# Redesigning a minibinder against Bacillota aspartate kinase

Target, aspartate kinase from Bacillota: MNSPISQITTEENVTLITLDNIPANTQDIARIFSAIGKSGVNIDMISQTSPYKGSVNISFSLQDEDLFTVLKTLKSFKADYEDLRIDINSNNVKISLFGEGMKTTPGTAAKTMELLAQNDIDIQLITTSEVDISYLISAADKDKAVKCFKEYFNI

Starting binder: MKKFRITMEPVGEPDENGKPKKVSIKLINEDDDTEIEATSDYETGKVVVDDKEELKKLIKESPNNKVLLKAFLRLIEEEEKQ

The two are predicted to dock like this:
């Protein structure tokens, strides 16, 4: 088995939330995510920008069914963070590519990005580890993305 | 393939307590950048929604976007309750 990728999984019904203009300090960020956690919502695929002019932008994913619970929680922070802008994007799929062979095969992430680009698939969010690459893409692109990965990696 | 997103942002200068006087909630069609906008004015208590009936029609006709479109409608309804 020479493929760096041995398994592809998909998670449907994923919503991406982006919070703009959060104060660039860990205490404010922790306060927001602690409140989301206390509401019982499992969040995933967290990404944060570098601080810029005292603020950060944070994106994270969650299941569609949890969207309104998170919005209720975030609404309570609008009084505390007057410049808070919320962007909500749903109808996404998370595609996860897993393989122990990624540890010993450099350039696997670059190759998977290349495959998506060749198929005109826009990437909304990426997370990686030594053995896992996950992409958030439009649900409309799911079949095309899965097909191109399976064909290339012979799965 | 119809892909939508929702933005929610303050409009104008905040009041003397730093709270927004007005909030804009937009449903944006990513295919053509058309928008449905709801504006909530906290000083007057007035919510103005353009094309609310078009929103309800979109929810019925776009099942792949149903969760997002219903969330947008519910956000507007919550603003109207205040």
């Amino acid at each position: 088995m020479n493929s760096p990728i041995s398994q592809i999984t998909t998670e449907e019904n994923v919503t991406l939330i982006t919070l703009d203009n959060i104060p660039a300090n860990t205490q404010d960020i922790a306060r927001i995510f602690s409140a989301i956690g206390k509401s019982g919502v499992n969040i995933d695929m967290i990404s944060q920008t570098s601080p810029y002019k005292g603020s950060v932008n944070i994106s994270f994913s969650l299941q569609d069914e949890d969207l309104f619970t998170v919005l209720k929680t975030l609404k309570s922070f609008k009084a505390d963070y007057e410049d808070l802008r919320i962007d909500i994007n749903s109808n996404n799929v998370k595609i996860s590519l897993f393989g122990e062979g990624m540890k010993t095969t450099p350039g696997t992430a670059a190759k998977t990005m290349e495959l998506l680009a060749q198929n005109d698939i826009d990437i909304q969010l990426i997370t990686t580890s030594e053995v896992d690459i996950s992409y958030l893409i439009s649900a409309a692109d799911k079949d095309k993305a899965v097909k191109c990965f399976k064909e290339y990696f012979n799965i | 393939m119809k892909k939508f997103r929702i933005t929610m942002e303050p409009v104008g200068e905040p009041d003397e307590n730093g709270k927004p006087k007005k909030v804009s909630i937009k449903l944006i069609n990513e295919d053509d950048d058309t928008e449905i906008e709801a504006t909530s004015d906290y000083e007057t208590g007035k919510v103005v929604v353009d094309d609310k009936e078009e929103l309800k029609k979109l929810i019925k006709e776009s099942p792949n976007n149903k969760v997002l479109l219903k969330a947008f409608l519910r956000l507007i309804e919550e603003e109207e309750k205040q």

All structures and mutation effects described here were computed predictions, not measurements.

## Step 1: Phe4Gln, Pro20Arg, Val23Glu, Val67Asn

The binder carrying Phe4Gln, Pro20Arg, Val23Glu and Val67Asn had about the same predicted affinity as the starting design, which remained the parent. Glu23 gained a salt bridge to target Lys78, while Arg20 lost the proline's contact with target Glu82, so these effects may have cancelled. Gln4 stayed peripheral, and Asn67 lay against target Asp64 as the valine had.

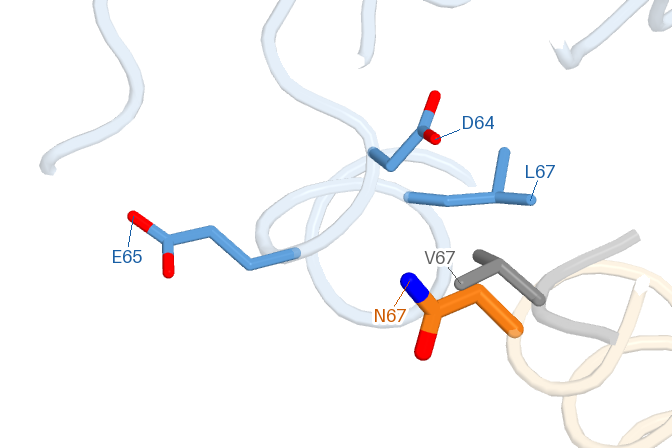
Val67Asn, with the old side chain in gray, the new one in orange and target Asp64, Glu65 and Leu67 in blue. Throughout, dashed lines are the polar contacts of just the one model drawn; some don't hold up in repeat predictions, and the text doesn't count them.

## Step 2: Met8Leu, Val67Pro

Predicted affinity after Met8Leu and Val67Pro was sharply reduced, and the binder could not be placed reliably. Met8, on its first strand, had touched target Lys78 and paired backbones with target Ile86. A branched leucine might fit poorly there, or proline might disturb the binder's second helix.

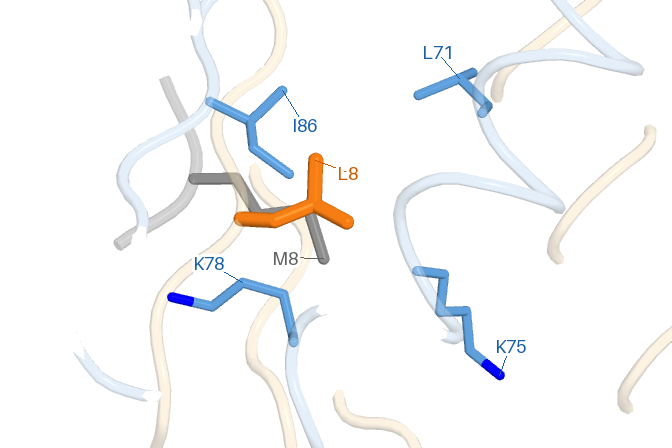
Met8Leu among target Leu71, Lys75, Lys78 and Ile86.

## Step 3: Pro10Ser, Arg74Glu

With Pro10Ser and Arg74Glu, modelled binding improved, and this variant became the parent. Where proline had only grazed the surface, Ser10 hydrogen-bonded to target Lys78 and the backbone of target Glu82. Glu74 kept the second helix's contact with target Phe68, although binder Leu75 left target Leu71. The new hydrogen bonds offered a plausible explanation, but neither mutation was tested alone.

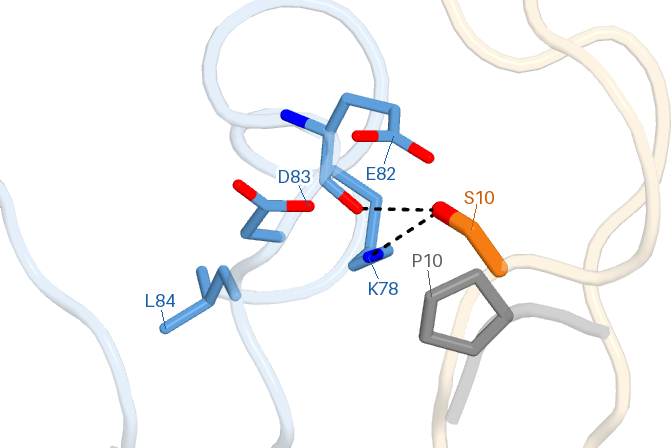
Pro10Ser near target Lys78, Glu82, Asp83 and Leu84.

## Step 4: Arg5Leu, Leu75Met

Introduced into the parent, Arg5Leu and Leu75Met impaired predicted binding. Met75 reached target Leu71, but on the first strand Leu5 replaced a salt bridge to target Asp87 with simple packing. Binder Lys3 and Asn65 also lost hydrogen bonds to target Ser90 and Asn91, respectively. The added packing apparently did not repay these polar losses.

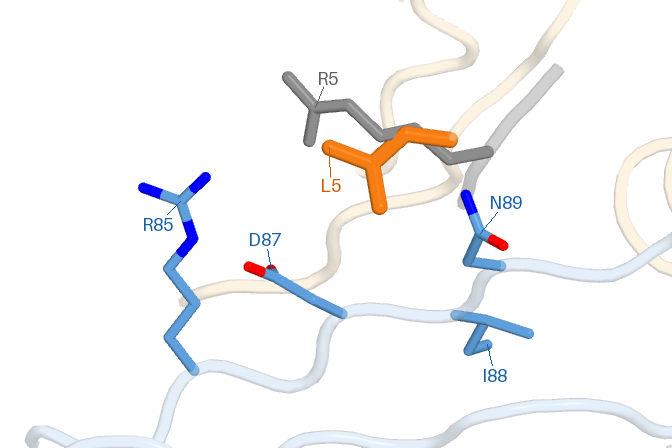
Arg5Leu beside target Arg85, Asp87, Ile88 and Asn89.

## Step 5: Arg5Lys, Thr7Tyr, Leu68Ala, Glu74Arg

Giving the binder Arg5Lys, Thr7Tyr, Leu68Ala and Glu74Arg resulted in a large predicted loss of binding, with no trustworthy complex. Lys5 preserved the charge, but tyrosine may have crowded target Arg85, and alanine removed most of a side chain that had rested on target Ser90. The individual effects could not be separated.

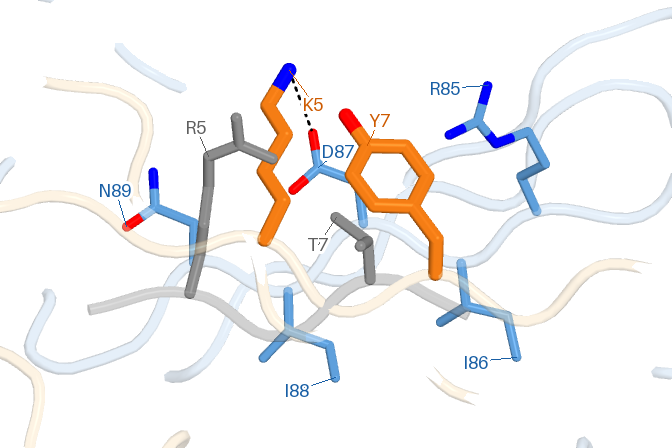
Arg5Lys and Thr7Tyr along target Arg85 to Asn89.

## Step 6: Val67Phe, Ala71Pro

Val67Phe and Ala71Pro weakened computed binding. The contacts did not explain this: Phe67 still met target Asp64, and Pro71 touched target Phe68 as well as Leu67. Proline lacks the amide hydrogen that helical bonding uses, so strain in the second helix was one possibility.

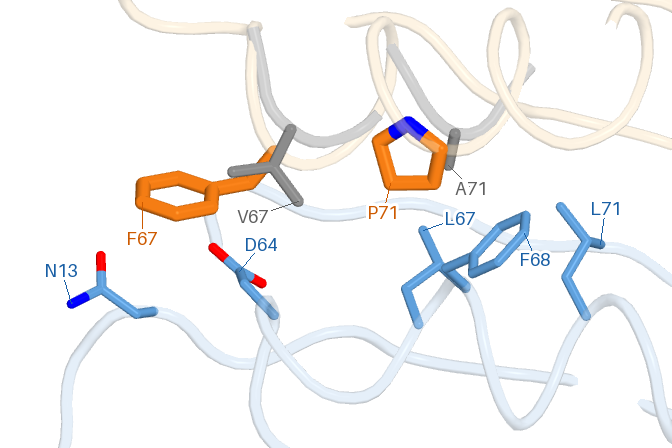
Ala71Pro and Val67Phe near target Asp64, Leu67, Phe68 and Leu71.

## Step 7: Arg5Ser, Thr7Trp

The variant with Arg5Ser and Thr7Trp suffered a steep fall in predicted affinity, and its position on the target was uncertain. Serine could not reproduce the salt bridge to target Asp87. As in step 5, an aromatic ring at binder position 7 may have been too bulky, although position 5 changed on both occasions.

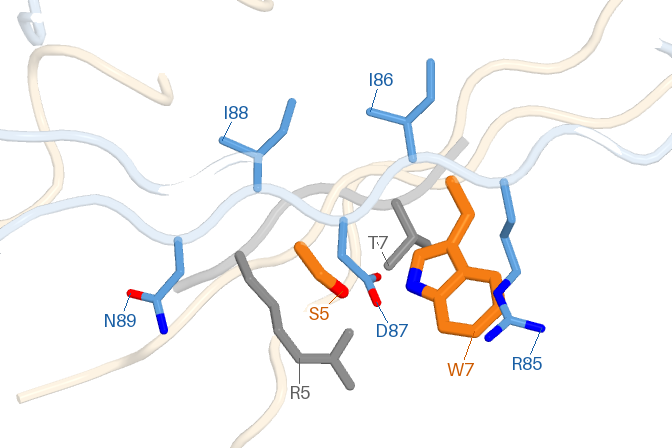
Arg5Ser and Thr7Trp along target Arg85 to Asn89.

## Step 8: Thr7Val, Asn64Glu

Modelled affinity after Thr7Val and Asn64Glu was improved, and both were carried forward. Val7 lay against target Arg85 just as threonine had, while binder loop position 64 lost its backbone hydrogen bond to target Asn91. The contacts therefore did not account for the gain, though valine's preference for strands may have contributed.

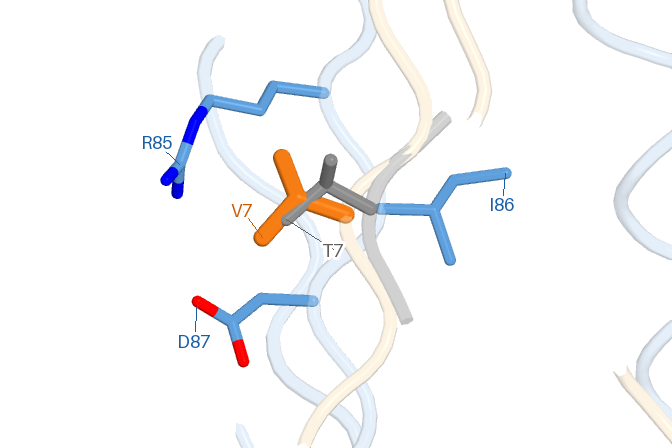
Thr7Val beside target Arg85, Ile86 and Asp87.

## Step 9: Val23Ile, Ser40Tyr

With Val23Ile and Ser40Tyr in the binder, predicted binding worsened. Ile23, on the second strand, made fuller contact with target Lys78, but Tyr40, on the third, found no lasting partner. The cost may have arisen elsewhere: binder Lys19 lost its salt bridge to target Asp80, and binder Lys3 and Leu68 drew away from target Ser138 and Ser90.

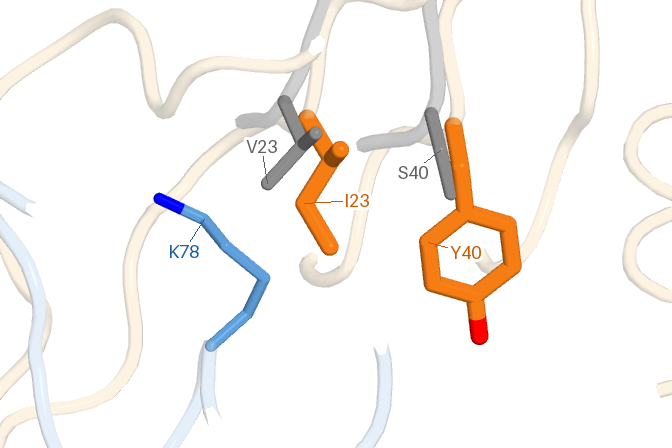
Val23Ile and Ser40Tyr with target Lys78.

## Step 10: Arg5Asn, Val23Ile, Ser40Tyr, Tyr42Val

Swapped into the parent, Arg5Asn, Val23Ile, Ser40Tyr and Tyr42Val boosted predicted binding, and all were kept. Asn5 hydrogen-bonded to target Asp87 without holding a positive charge near target Arg85. Ile23 covered target Lys78 and Ala79, while Tyr40 and Val42 only brushed the surface. Binder Ile6 and Met8 reached target Leu71, although binder Lys3 lost contacts.

Because Val23Ile and Ser40Tyr had been unfavorable as a pair, the difference lay with Arg5Asn, Tyr42Val or both. Relief of charge repulsion was a reasonable guess.

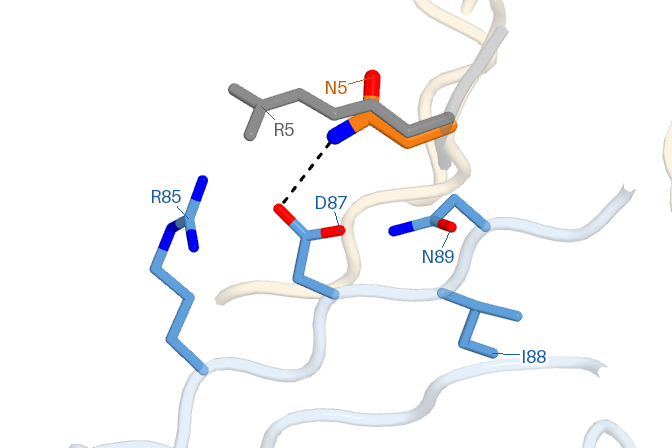
Arg5Asn beside target Arg85, Asp87, Ile88 and Asn89.

## Step 11: Glu64Leu, Glu79His

When the binder took on Glu64Leu and Glu79His, the result was a large loss of computed binding. Glu64 had been marginal, but Glu79, on the second helix, had formed a salt bridge to target Lys75, which a mostly neutral histidine would replace poorly. Neither new residue held a target contact, and binder Ile6 and Met8 slipped off target Leu71.

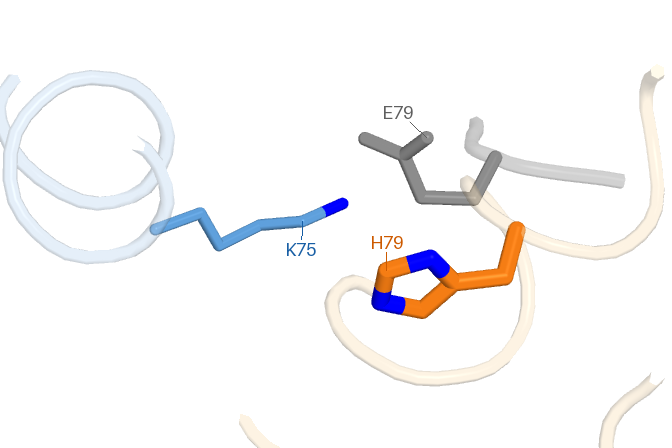
Glu79His with target Lys75.

## Step 12: Lys3Arg, Ser10Val, Gly12Asn, Leu75Val

Lys3Arg, Ser10Val, Gly12Asn and Leu75Val greatly weakened predicted binding. Arg3 hydrogen-bonded to target Asn89, Asn92 and Ser138, but Val10 lost the serine's bonds to target Lys78 and Glu82. The shorter Val75 no longer reached target Lys72 or Lys75, and Asn12 engaged nothing. These losses probably outweighed anything the arginine added.

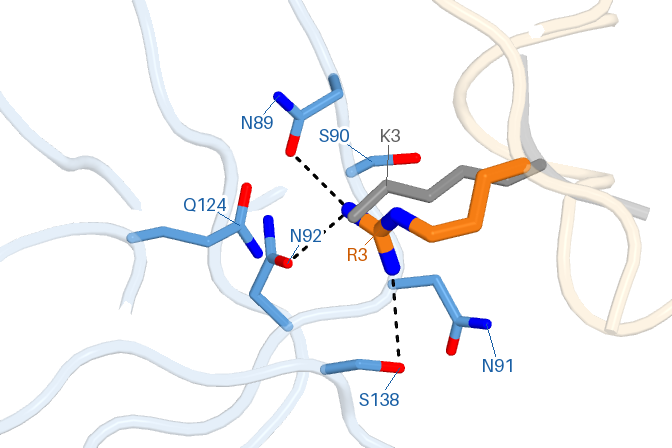
Lys3Arg near target Asn89, Asn92, Gln124 and Ser138.

## Step 13: Met8Arg, Glu74Arg

The variant with Met8Arg and Glu74Arg showed a severe drop in expected affinity and no dependable binding mode. Met8 had nestled among target Leu71, Lys75 and Ile86, a partly hydrophobic, partly positive site likely to disfavor arginine. Glu74Arg also reversed a charge beside target Phe68 and may have shared the blame.

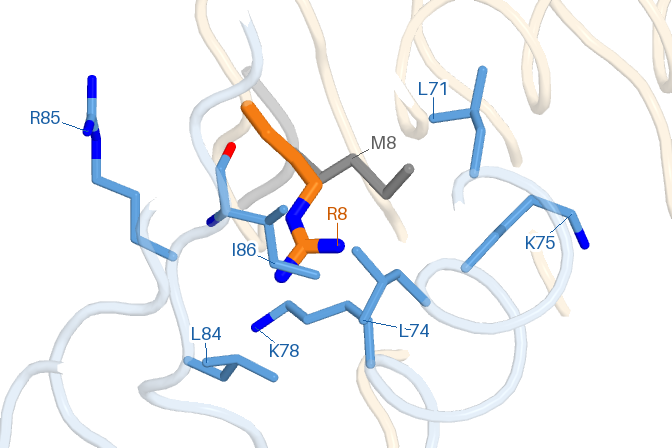
Met8Arg, laid onto the parent's pose, among target Leu71, Leu74, Lys75, Lys78 and Ile86.

## Step 14: Ser10Pro, Leu68Ala

Predicted affinity after Ser10Pro and Leu68Ala was much reduced, and no convincing complex emerged. Proline removed the hydroxyl facing target Lys78 and Glu82. Alanine was presumably too small to replace Leu68, which had spanned target Leu67, Ile88, Asn89 and Ser90.

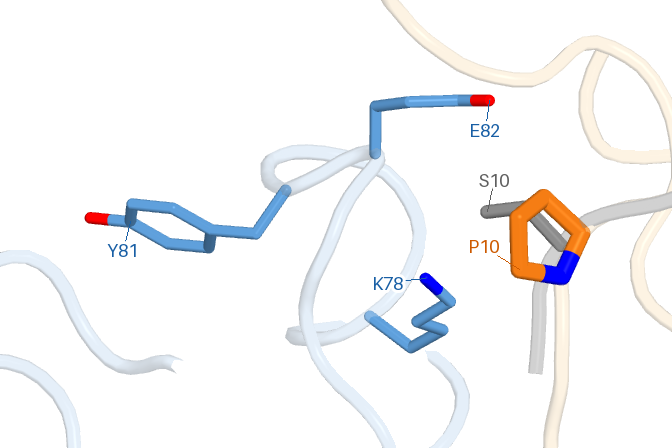
Ser10Pro, laid onto the parent's pose, near target Lys78, Tyr81 and Glu82.

## Step 15: Thr39Ile, Leu75Phe

With Thr39Ile and Leu75Phe, modelled binding improved, giving a new parent. Phe75 met the same target residues as leucine had (Phe68, Leu71, Lys72 and Lys75), and its ring may have filled that patch better. Binder Ile6 gained contact with target Ile88 as binder Leu68 lost it, and binder Met8 shifted from target Leu71 to Leu74. Ile39 stayed off the interface, but an indirect contribution could not be excluded.

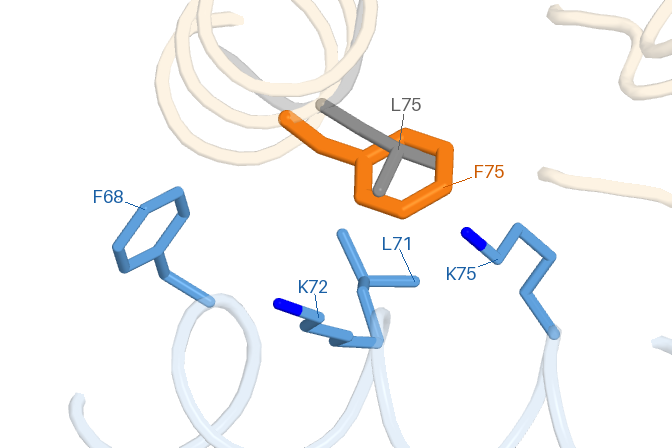
Leu75Phe against target Phe68, Leu71, Lys72 and Lys75.

## Step 16: Ile23Tyr, Leu68Lys

Placed in the parent, Ile23Tyr and Leu68Lys badly impaired predicted binding, leaving the docking unresolved. Lysine brought a charge to a position that had touched hydrophobic target Leu67, and tyrosine may have been too large for the isoleucine's place against target Lys78 and Ala79.

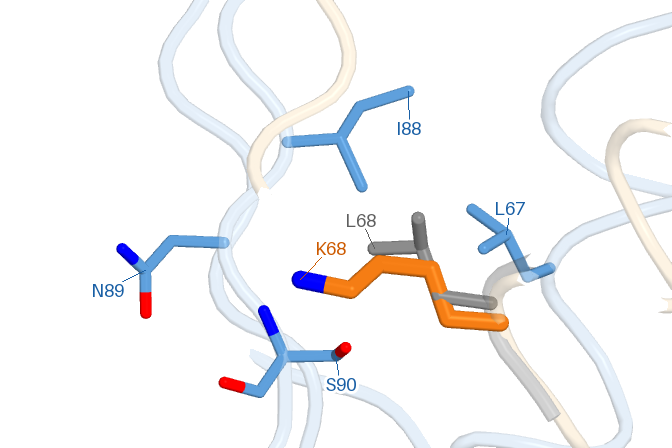
Leu68Lys near target Leu67, Ile88, Asn89 and Ser90.

## Step 17: Lys3Glu, Ile23Gly, Leu68Lys, Ala71Lys

Giving the binder Lys3Glu, Ile23Gly, Leu68Lys and Ala71Lys led to a large loss of computed binding. Glu3 bonded to target Asn91 instead of Asn89 and Asn92, and Gly23 gave up target Lys78 and Ala79. Lys68 hydrogen-bonded to target Ser90, but neither new lysine retained contact with target Leu67. The new polar contacts seemed a poor exchange for the lost packing.

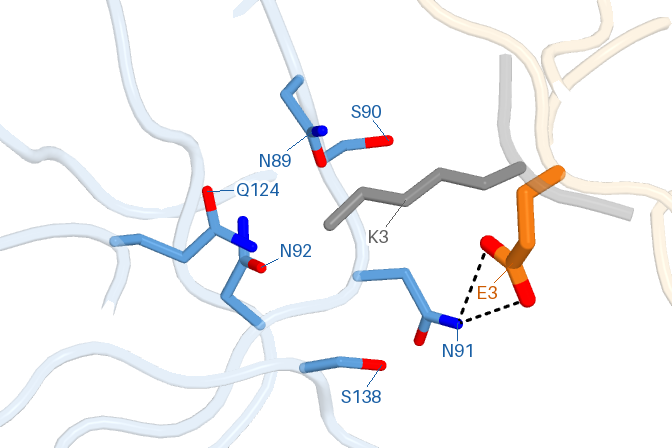
Lys3Glu near target Asn89, Ser90, Asn91 and Asn92.

## Step 18: Pro20Arg, Ile25Trp

Pro20Arg and Ile25Trp weakened predicted binding. Binder loop residue Pro20 had come to sit against target Lys78, Ala79, Tyr81 and Glu82, whereas arginine offered only a backbone hydrogen bond to that glutamate. Trp25 reached target Lys75, but binder Ile6 and Met8 lost packing, suggesting a less snug first strand.

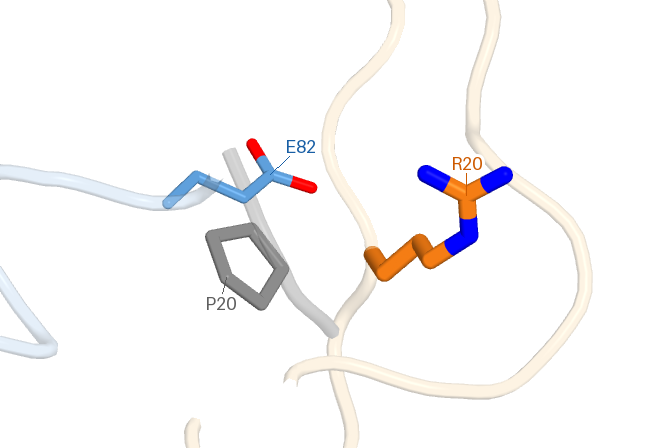
Pro20Arg near target Glu82, with the parent laid onto the new pose.

## The final design and what the predictions favored

The best design came from step 15 and was predicted to bind far better than the start. It carried Arg5Asn, Thr7Val, Pro10Ser, Val23Ile, Thr39Ile, Ser40Tyr, Tyr42Val, Asn64Glu, Arg74Glu and Leu75Phe.

Final binder: MKKFNIVMESVGEPDENGKPKKISIKLINEDDDTEIEAIYDVETGKVVVDDKEELKKLIKESPENKVLLKAFLEFIEEEEKQ

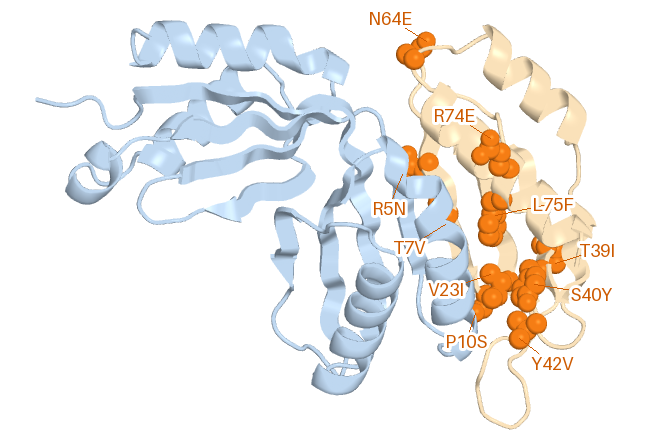
The final complex, with the target in pale blue, the binder in pale orange and side chains that differ from the start as orange spheres.

Since mutations always came in groups, preferences at single positions remained inferences. The predictions favored a binder strand whose hydrophobic Ile6 and Met8 paired backbones with target Ile88 and Ile86. Around them, they favored a neutral polar residue at 5 for target Asp87, a compact one at 7 beside target Arg85, and a small hydroxyl at 10 for target Lys78 and Glu82.

On the binder's second helix, they favored nonpolar Leu68 and Ala71 against target Leu67, a large hydrophobic residue at 75 over target Phe68 and Leu71, and an acid at 79 for target Lys75. Binder Pro20 and Ile23 added nonpolar cover for target Lys78 and Ala79. Variants fared worse in the predictions when they included aromatics at binder position 7, replacements for Met8 or Leu68, proline in the second helix, or loss of the polar groups at 10 or 79.